The starting design is a nanobody that sits against a largely helical face of its target, a PIN domain-containing protein from Thermoprotei. Every structure and outcome described here is a model's prediction, and none comes from an experiment.

Target sequence: MEQTREIIDTVYLVAYLNPDDPLHEEAARLIESLNPGRRVSQAALIELDLLMKSRGFTPSERRDTWQLLAAILNEETVEPLLPADFALAVELAEKEGIDYFDSLIAAQCINRKAKPVTNDPDIIKAVEEYTI

Starting nanobody: EVQLAESGGGLVEPGGSLRLSCAASGRSIANMIVGWGRQAPGKQRELVATILSLRRTVYVDSVKGRFTISRDNAKNTVYLQMNSLKPEDTAVYYCNAFLFKRRSSEGISWGQGTQVTVSS

Residues are numbered sequentially along each chain, not by an antibody scheme. All three binding loops meet the target. In CDR1, Ile33 lies against target Tyr16 and Leu68, while CDR2 gathers around target Glu32. In CDR3, Phe100 nestles among target Leu17, Met52 and Phe57. The framework also contributes, with Arg45 forming a salt bridge to target Asp64.

Each candidate makes one replacement in the incumbent, the best nanobody so far, and is compared with it.

## Candidate 1: Asn54

Problem: What does changing leucine 54 to asparagine do in CDR2?

Solution: It is predicted to weaken binding greatly. Leu54 rests against target Ala28, Arg29 and Glu32, and its backbone hydrogen-bonds to Glu32. The variant has no reliable pose, but a polar amide may be a poor match for the carbon-rich parts of those side chains.

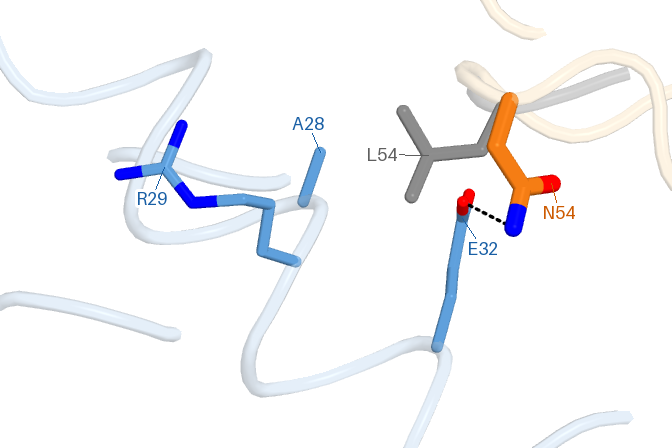
Leucine 54 (gray) to asparagine (orange), with target Ala28, Arg29 and Glu32 in blue. In every panel, a dashed line is a polar contact in that particular model; the text follows the consensus of the predictions, so the two can differ.

## Candidate 2: Pro107

Problem: How does CDR3 respond to changing glycine 107 to proline?

Solution: Predicted binding strengthens, and this candidate becomes the incumbent. Glycine only grazes target Phe57 and Glu61, whereas the proline ring settles against both. Proline also restricts the backbone, which may help hold the loop in its bound shape.

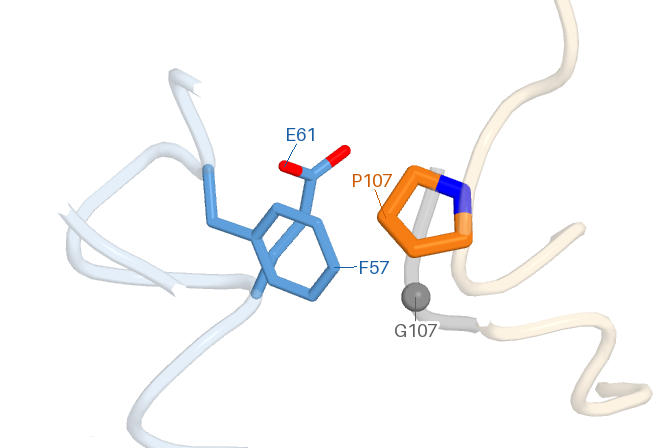
Glycine 107 to proline, beside target Phe57 and Glu61.

## Candidate 3: Val33

Problem: What follows from changing isoleucine 33 to valine in CDR1?

Solution: Binding is predicted to weaken sharply. Isoleucine spans target Tyr16 and Leu68, while valine, one carbon smaller, reaches only Leu68. The lost contact with the tyrosine is the likely cost.

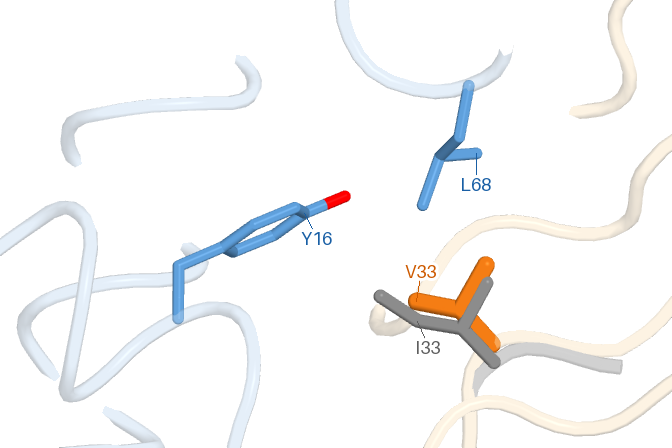
Isoleucine 33 to valine, with target Tyr16 and Leu68.

## Candidate 4: Ser106

Problem: Does changing glutamate 106 to serine in CDR3 matter?

Solution: Predicted binding is about the same, so the incumbent stays. Glutamate has no steady partner, and serine gains a hydrogen bond to target Glu61. However, binder Ile108 loses contact with Glu61, so the effects may cancel.

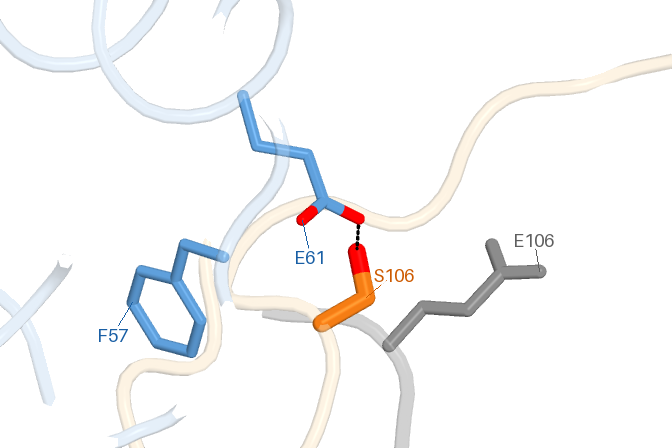
Glutamate 106 to serine, near target Phe57 and Glu61.

## Candidate 5: Leu100

Problem: What happens on changing phenylalanine 100 to leucine in CDR3?

Solution: A large weakening of binding is predicted. In the incumbent, Phe100 touches target Leu17, Asn18, Leu48, Met52, Phe57 and Thr65, and forms a backbone-to-backbone hydrogen bond with Leu17. The variant cannot be placed with confidence. Leucine is also hydrophobic, but probably lacks the bulk and flat shape to fill this pocket.

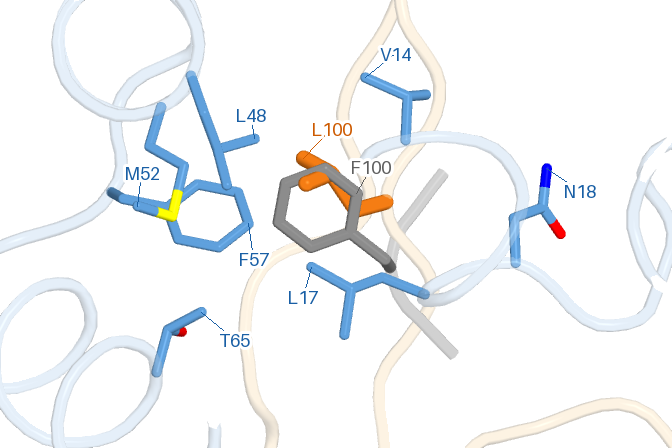
Phenylalanine 100 to leucine, among target residues including Leu17, Leu48, Met52 and Phe57.

## Candidate 6: Tyr31

Problem: How does changing asparagine 31 to tyrosine in CDR1 fare?

Solution: It is predicted to weaken binding severely. Asn31 hydrogen-bonds to the backbone of target Pro19, a residue that tyrosine merely brushes. Binder Ile108 also loses contact with target Asp64, suggesting that the bulky ring shifts the wider fit.

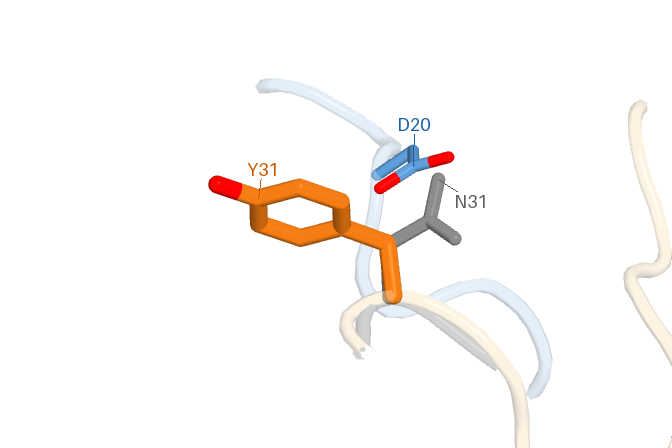
Asparagine 31 to tyrosine near target Asp20, with the old binder laid onto the new pose.

## Candidate 7: Ile31

Problem: What about changing asparagine 31 to isoleucine?

Solution: Predicted binding is again far weaker, and no dependable pose emerges. Isoleucine's side chain cannot hydrogen-bond to the backbone of target Pro19. Together, the two replacements suggest that this site needs a short polar group.

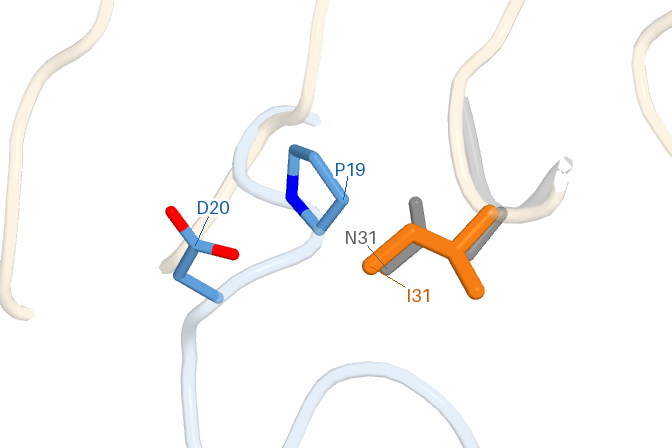
Asparagine 31 to isoleucine near target Pro19 and Asp20, with the variant laid onto the earlier design's pose.

## Candidate 8: Phe54

Problem: What is the effect of changing leucine 54 to phenylalanine?

Solution: Modelled binding weakens greatly. The new residue still meets target Ala28 and Arg29 and keeps its backbone hydrogen bond to Glu32, but no longer lies against Glu32. Neighboring binder Ser53 loses its hydrogen bond to target His24, so the ring may be nudging the loop aside.

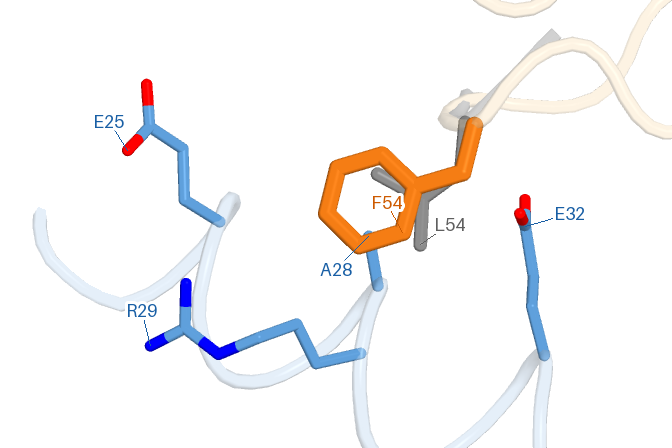
Leucine 54 to phenylalanine, with target Glu25, Ala28, Arg29 and Glu32.

## Candidate 9: Val108

Problem: What comes of changing isoleucine 108 to valine in CDR3?

Solution: The replacement is predicted to weaken binding. Isoleucine leans on target Glu61 and Asp64, whereas valine scarcely reaches Asp64. Even acidic residues offer carbon atoms for packing, and valine seems too short to use them.

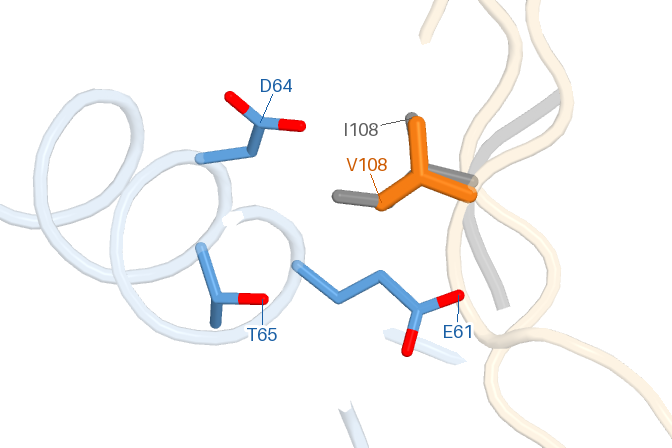
Isoleucine 108 to valine, beside target Glu61, Asp64 and Thr65.

## Candidate 10: Val53

Problem: How does CDR2 respond to changing serine 53 to valine?

Solution: Binding is predicted to strengthen, and Val53 joins Pro107 in the incumbent. Serine's hydrogen bond to target His24 gives way to packing against target Tyr16 and Ala28, while the backbone hydrogen bond to Glu32 remains. Covering this nonpolar patch appears to be worth more than the lost polar contact.

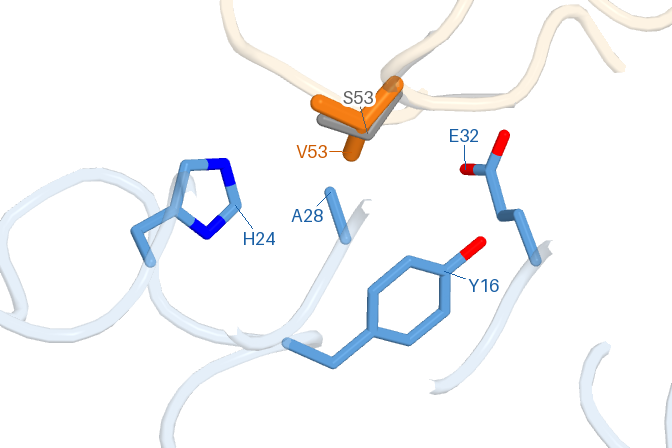
Serine 53 to valine, with target Tyr16, His24, Ala28 and Glu32.

## Candidate 11: Ser106 with Val53

Problem: With Val53 in place, what does changing glutamate 106 to serine do?

Solution: It leaves predicted binding essentially unchanged and is not kept. Glutamate skims target Glu61, and serine hydrogen-bonds to it. Binder Phe100 gains contact with target Val14, but the salt bridge from binder Arg45 to target Asp64 disappears, perhaps offsetting the gains.

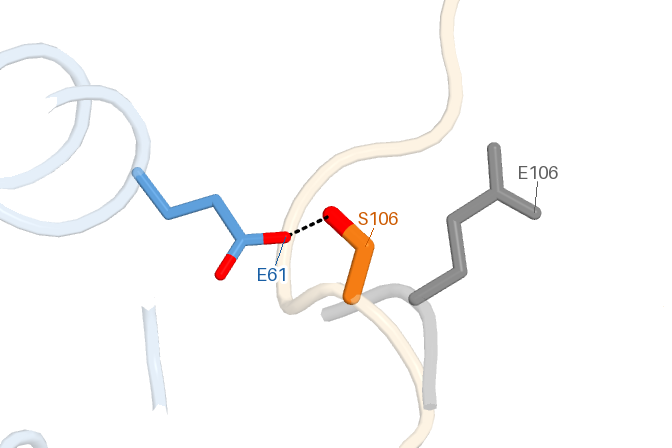
Glutamate 106 to serine, next to target Glu61.

## Candidate 12: Tyr54

Problem: How does changing leucine 54 to tyrosine turn out?

Solution: Much weaker binding is predicted. Tyrosine adds a hydrogen bond to the backbone of target Glu25 but, like phenylalanine, gives up packing against Glu32. Binder Val53 also parts from target Tyr16. The extra bond apparently cannot make up for a poorer fit.

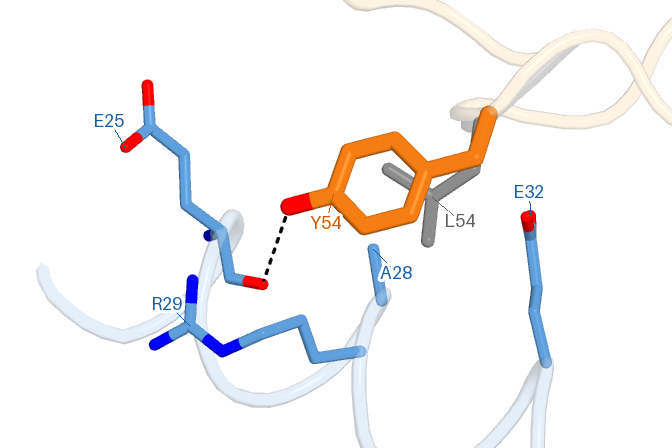
Leucine 54 to tyrosine, with target Glu25, Ala28, Arg29 and Glu32.

## Candidate 13: Ile52

Problem: What happens on changing leucine 52 to isoleucine in CDR2?

Solution: This is predicted to weaken binding sharply. Leu52 sits against target Glu32 and Ile72, and the variant yields no trustworthy pose for comparison. The two side chains are isomers, so shape is the likely cause: isoleucine branches closer to the backbone.

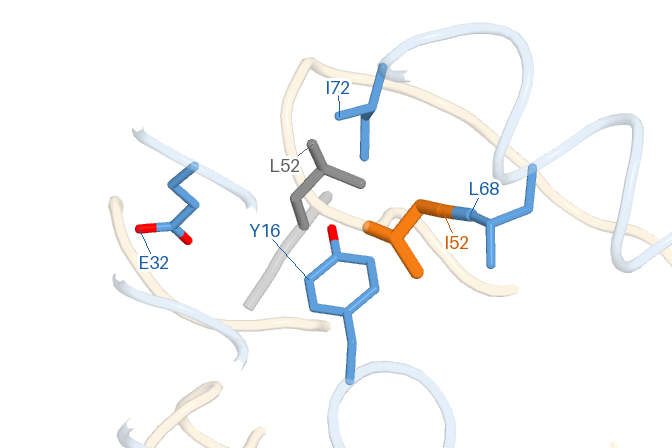
Leucine 52 to isoleucine, among target Tyr16, Glu32, Leu68 and Ile72.

## Candidate 14: Ile101

Problem: Does changing lysine 101 to isoleucine in CDR3 matter?

Solution: Yes, predicted binding weakens. Both side chains touch target Asp20, so the contacts do not explain the difference. Losing a positive charge near that acidic residue is one possible reason.

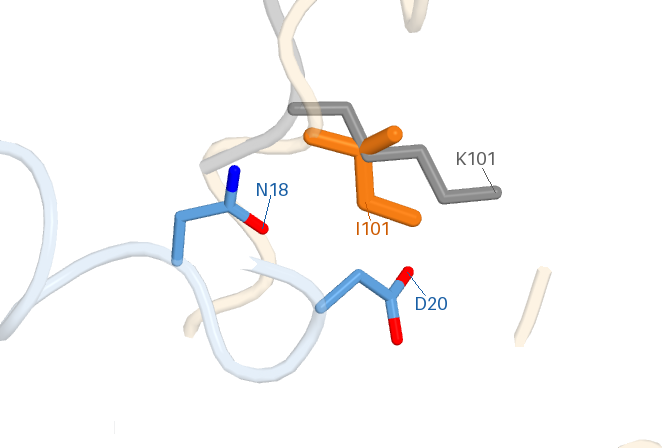
Lysine 101 to isoleucine, beside target Asn18 and Asp20.

## Candidate 15: Val52

Problem: What follows from changing leucine 52 to valine?

Solution: Computed binding weakens greatly, and the pose is uncertain. Valine shares isoleucine's early branch and is smaller still. Both results suggest that leucine's more distant fork suits the space by target Glu32 and Ile72.

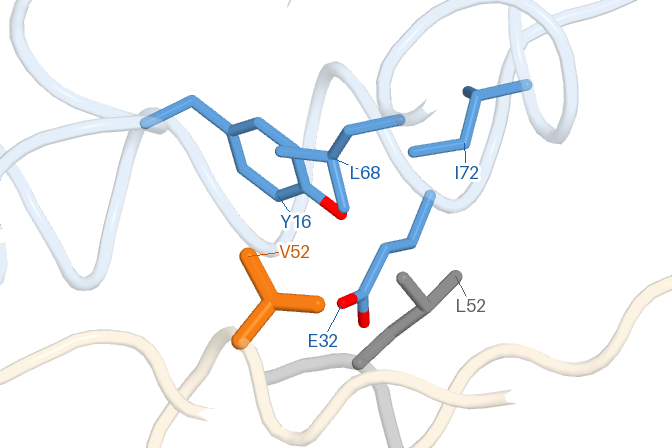
Leucine 52 to valine, among target Tyr16, Glu32, Leu68 and Ile72.

## Candidate 16: Arg99

Problem: What is the effect of changing leucine 99 to arginine in CDR3?

Solution: It is predicted to weaken binding by a wide margin. Either residue rests on target Pro19, and binder Phe100 even gains contacts with target Val14 and Leu51. The contacts leave this result unexplained.

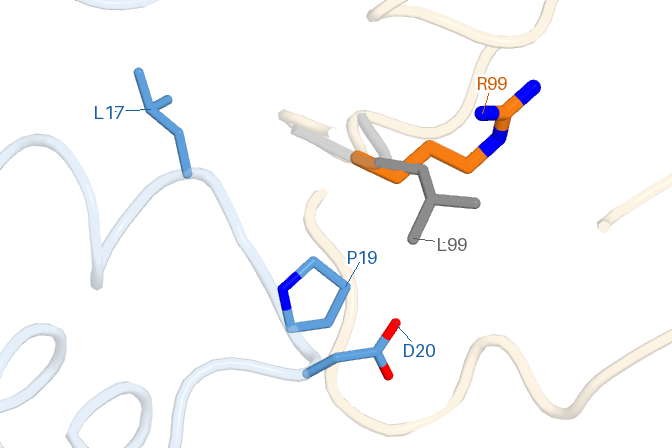
Leucine 99 to arginine, near target Leu17, Pro19 and Asp20.

## Candidate 17: Pro54

Problem: What does changing leucine 54 to proline do?

Solution: Predicted binding weakens severely. Proline touches target Glu32 but loses Ala28 and Arg29, and it has no backbone NH to donate a hydrogen bond. Binder Leu52 and Val53 also lose their contacts with Glu32, and framework Gln44 stops packing against target Arg63. The constrained ring probably distorts CDR2.

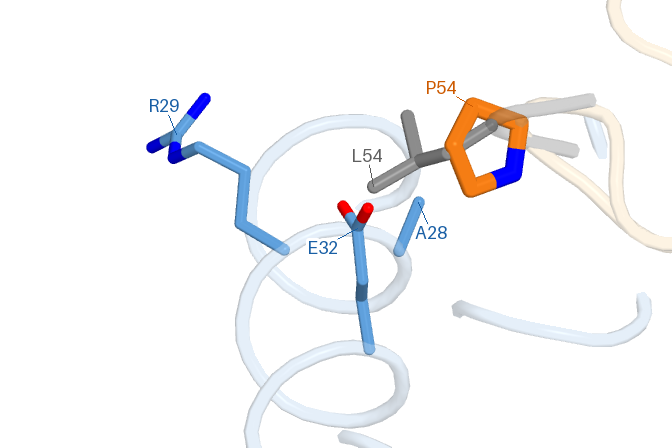
Leucine 54 to proline, with target Ala28, Arg29 and Glu32.

## Candidate 18: Leu33

Problem: How does changing isoleucine 33 to leucine fare?

Solution: Predicted binding holds roughly level, so Ile33 stays. Leucine keeps target Tyr16 and Leu68 and adds Leu17, while binder Thr50 gains contact with Leu68. The additions bring no clear benefit, which suggests that spanning Tyr16 and Leu68 is what counts.

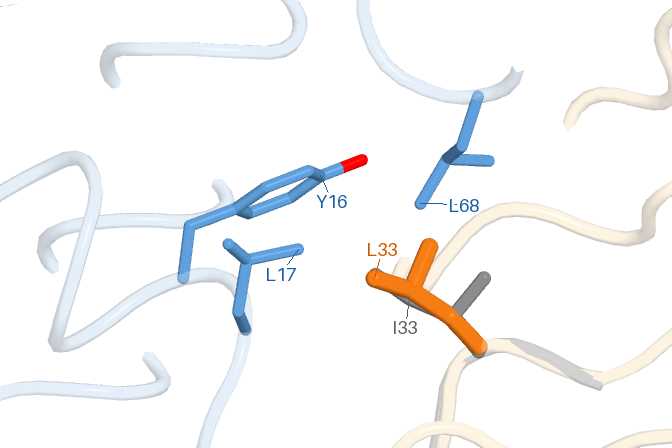
Isoleucine 33 to leucine, with target Tyr16, Leu17 and Leu68.

## The resulting design

The best design overall is candidate 10, which carries glycine 107 to proline and serine 53 to valine. It is predicted to bind more strongly than the starting nanobody, and its interface is modelled with confidence.

Final sequence: EVQLAESGGGLVEPGGSLRLSCAASGRSIANMIVGWGRQAPGKQRELVATILVLRRTVYVDSVKGRFTISRDNAKNTVYLQMNSLKPEDTAVYYCNAFLFKRRSSEPISWGQGTQVTVSS

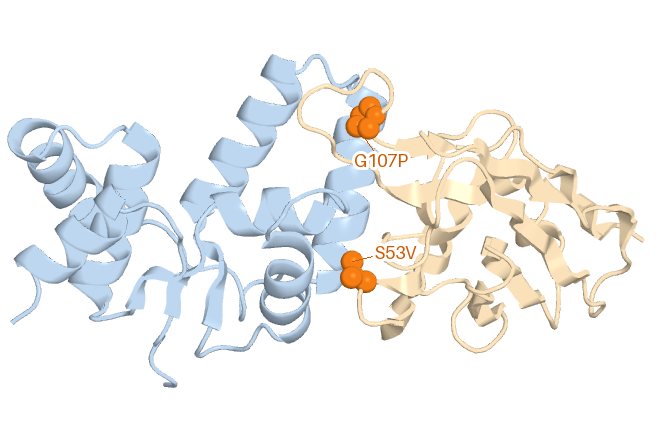
The final complex, with the target in pale blue, the binder in pale orange, and the Val53 and Pro107 side chains as orange spheres.

## What this target wants

The predictions favor closely fitted nonpolar side chains. In CDR2, that means leucine at 52, valine at 53 and leucine at 54, with the backbone free to hydrogen-bond to target Glu32. In CDR3, it means phenylalanine at 100 for the pocket around target Met52 and Phe57, supported by leucine at 99, proline at 107 and isoleucine at 108. In CDR1, position 33 can be isoleucine or leucine, since both reach target Tyr16 and Leu68.

Among polar residues, the predictions favor asparagine at 31 for the backbone of target Pro19, and lysine at 101 beside target Asp20. Position 106 accepts glutamate or serine.

They argue against smaller side chains at binder positions 33, 100 and 108, early branching at 52, tyrosine or isoleucine at 31, arginine at 99, and aromatic residues, asparagine or proline at 54. An added hydrogen bond is no guarantee of progress here: both predicted gains come from compact side chains that add packing at the existing interface.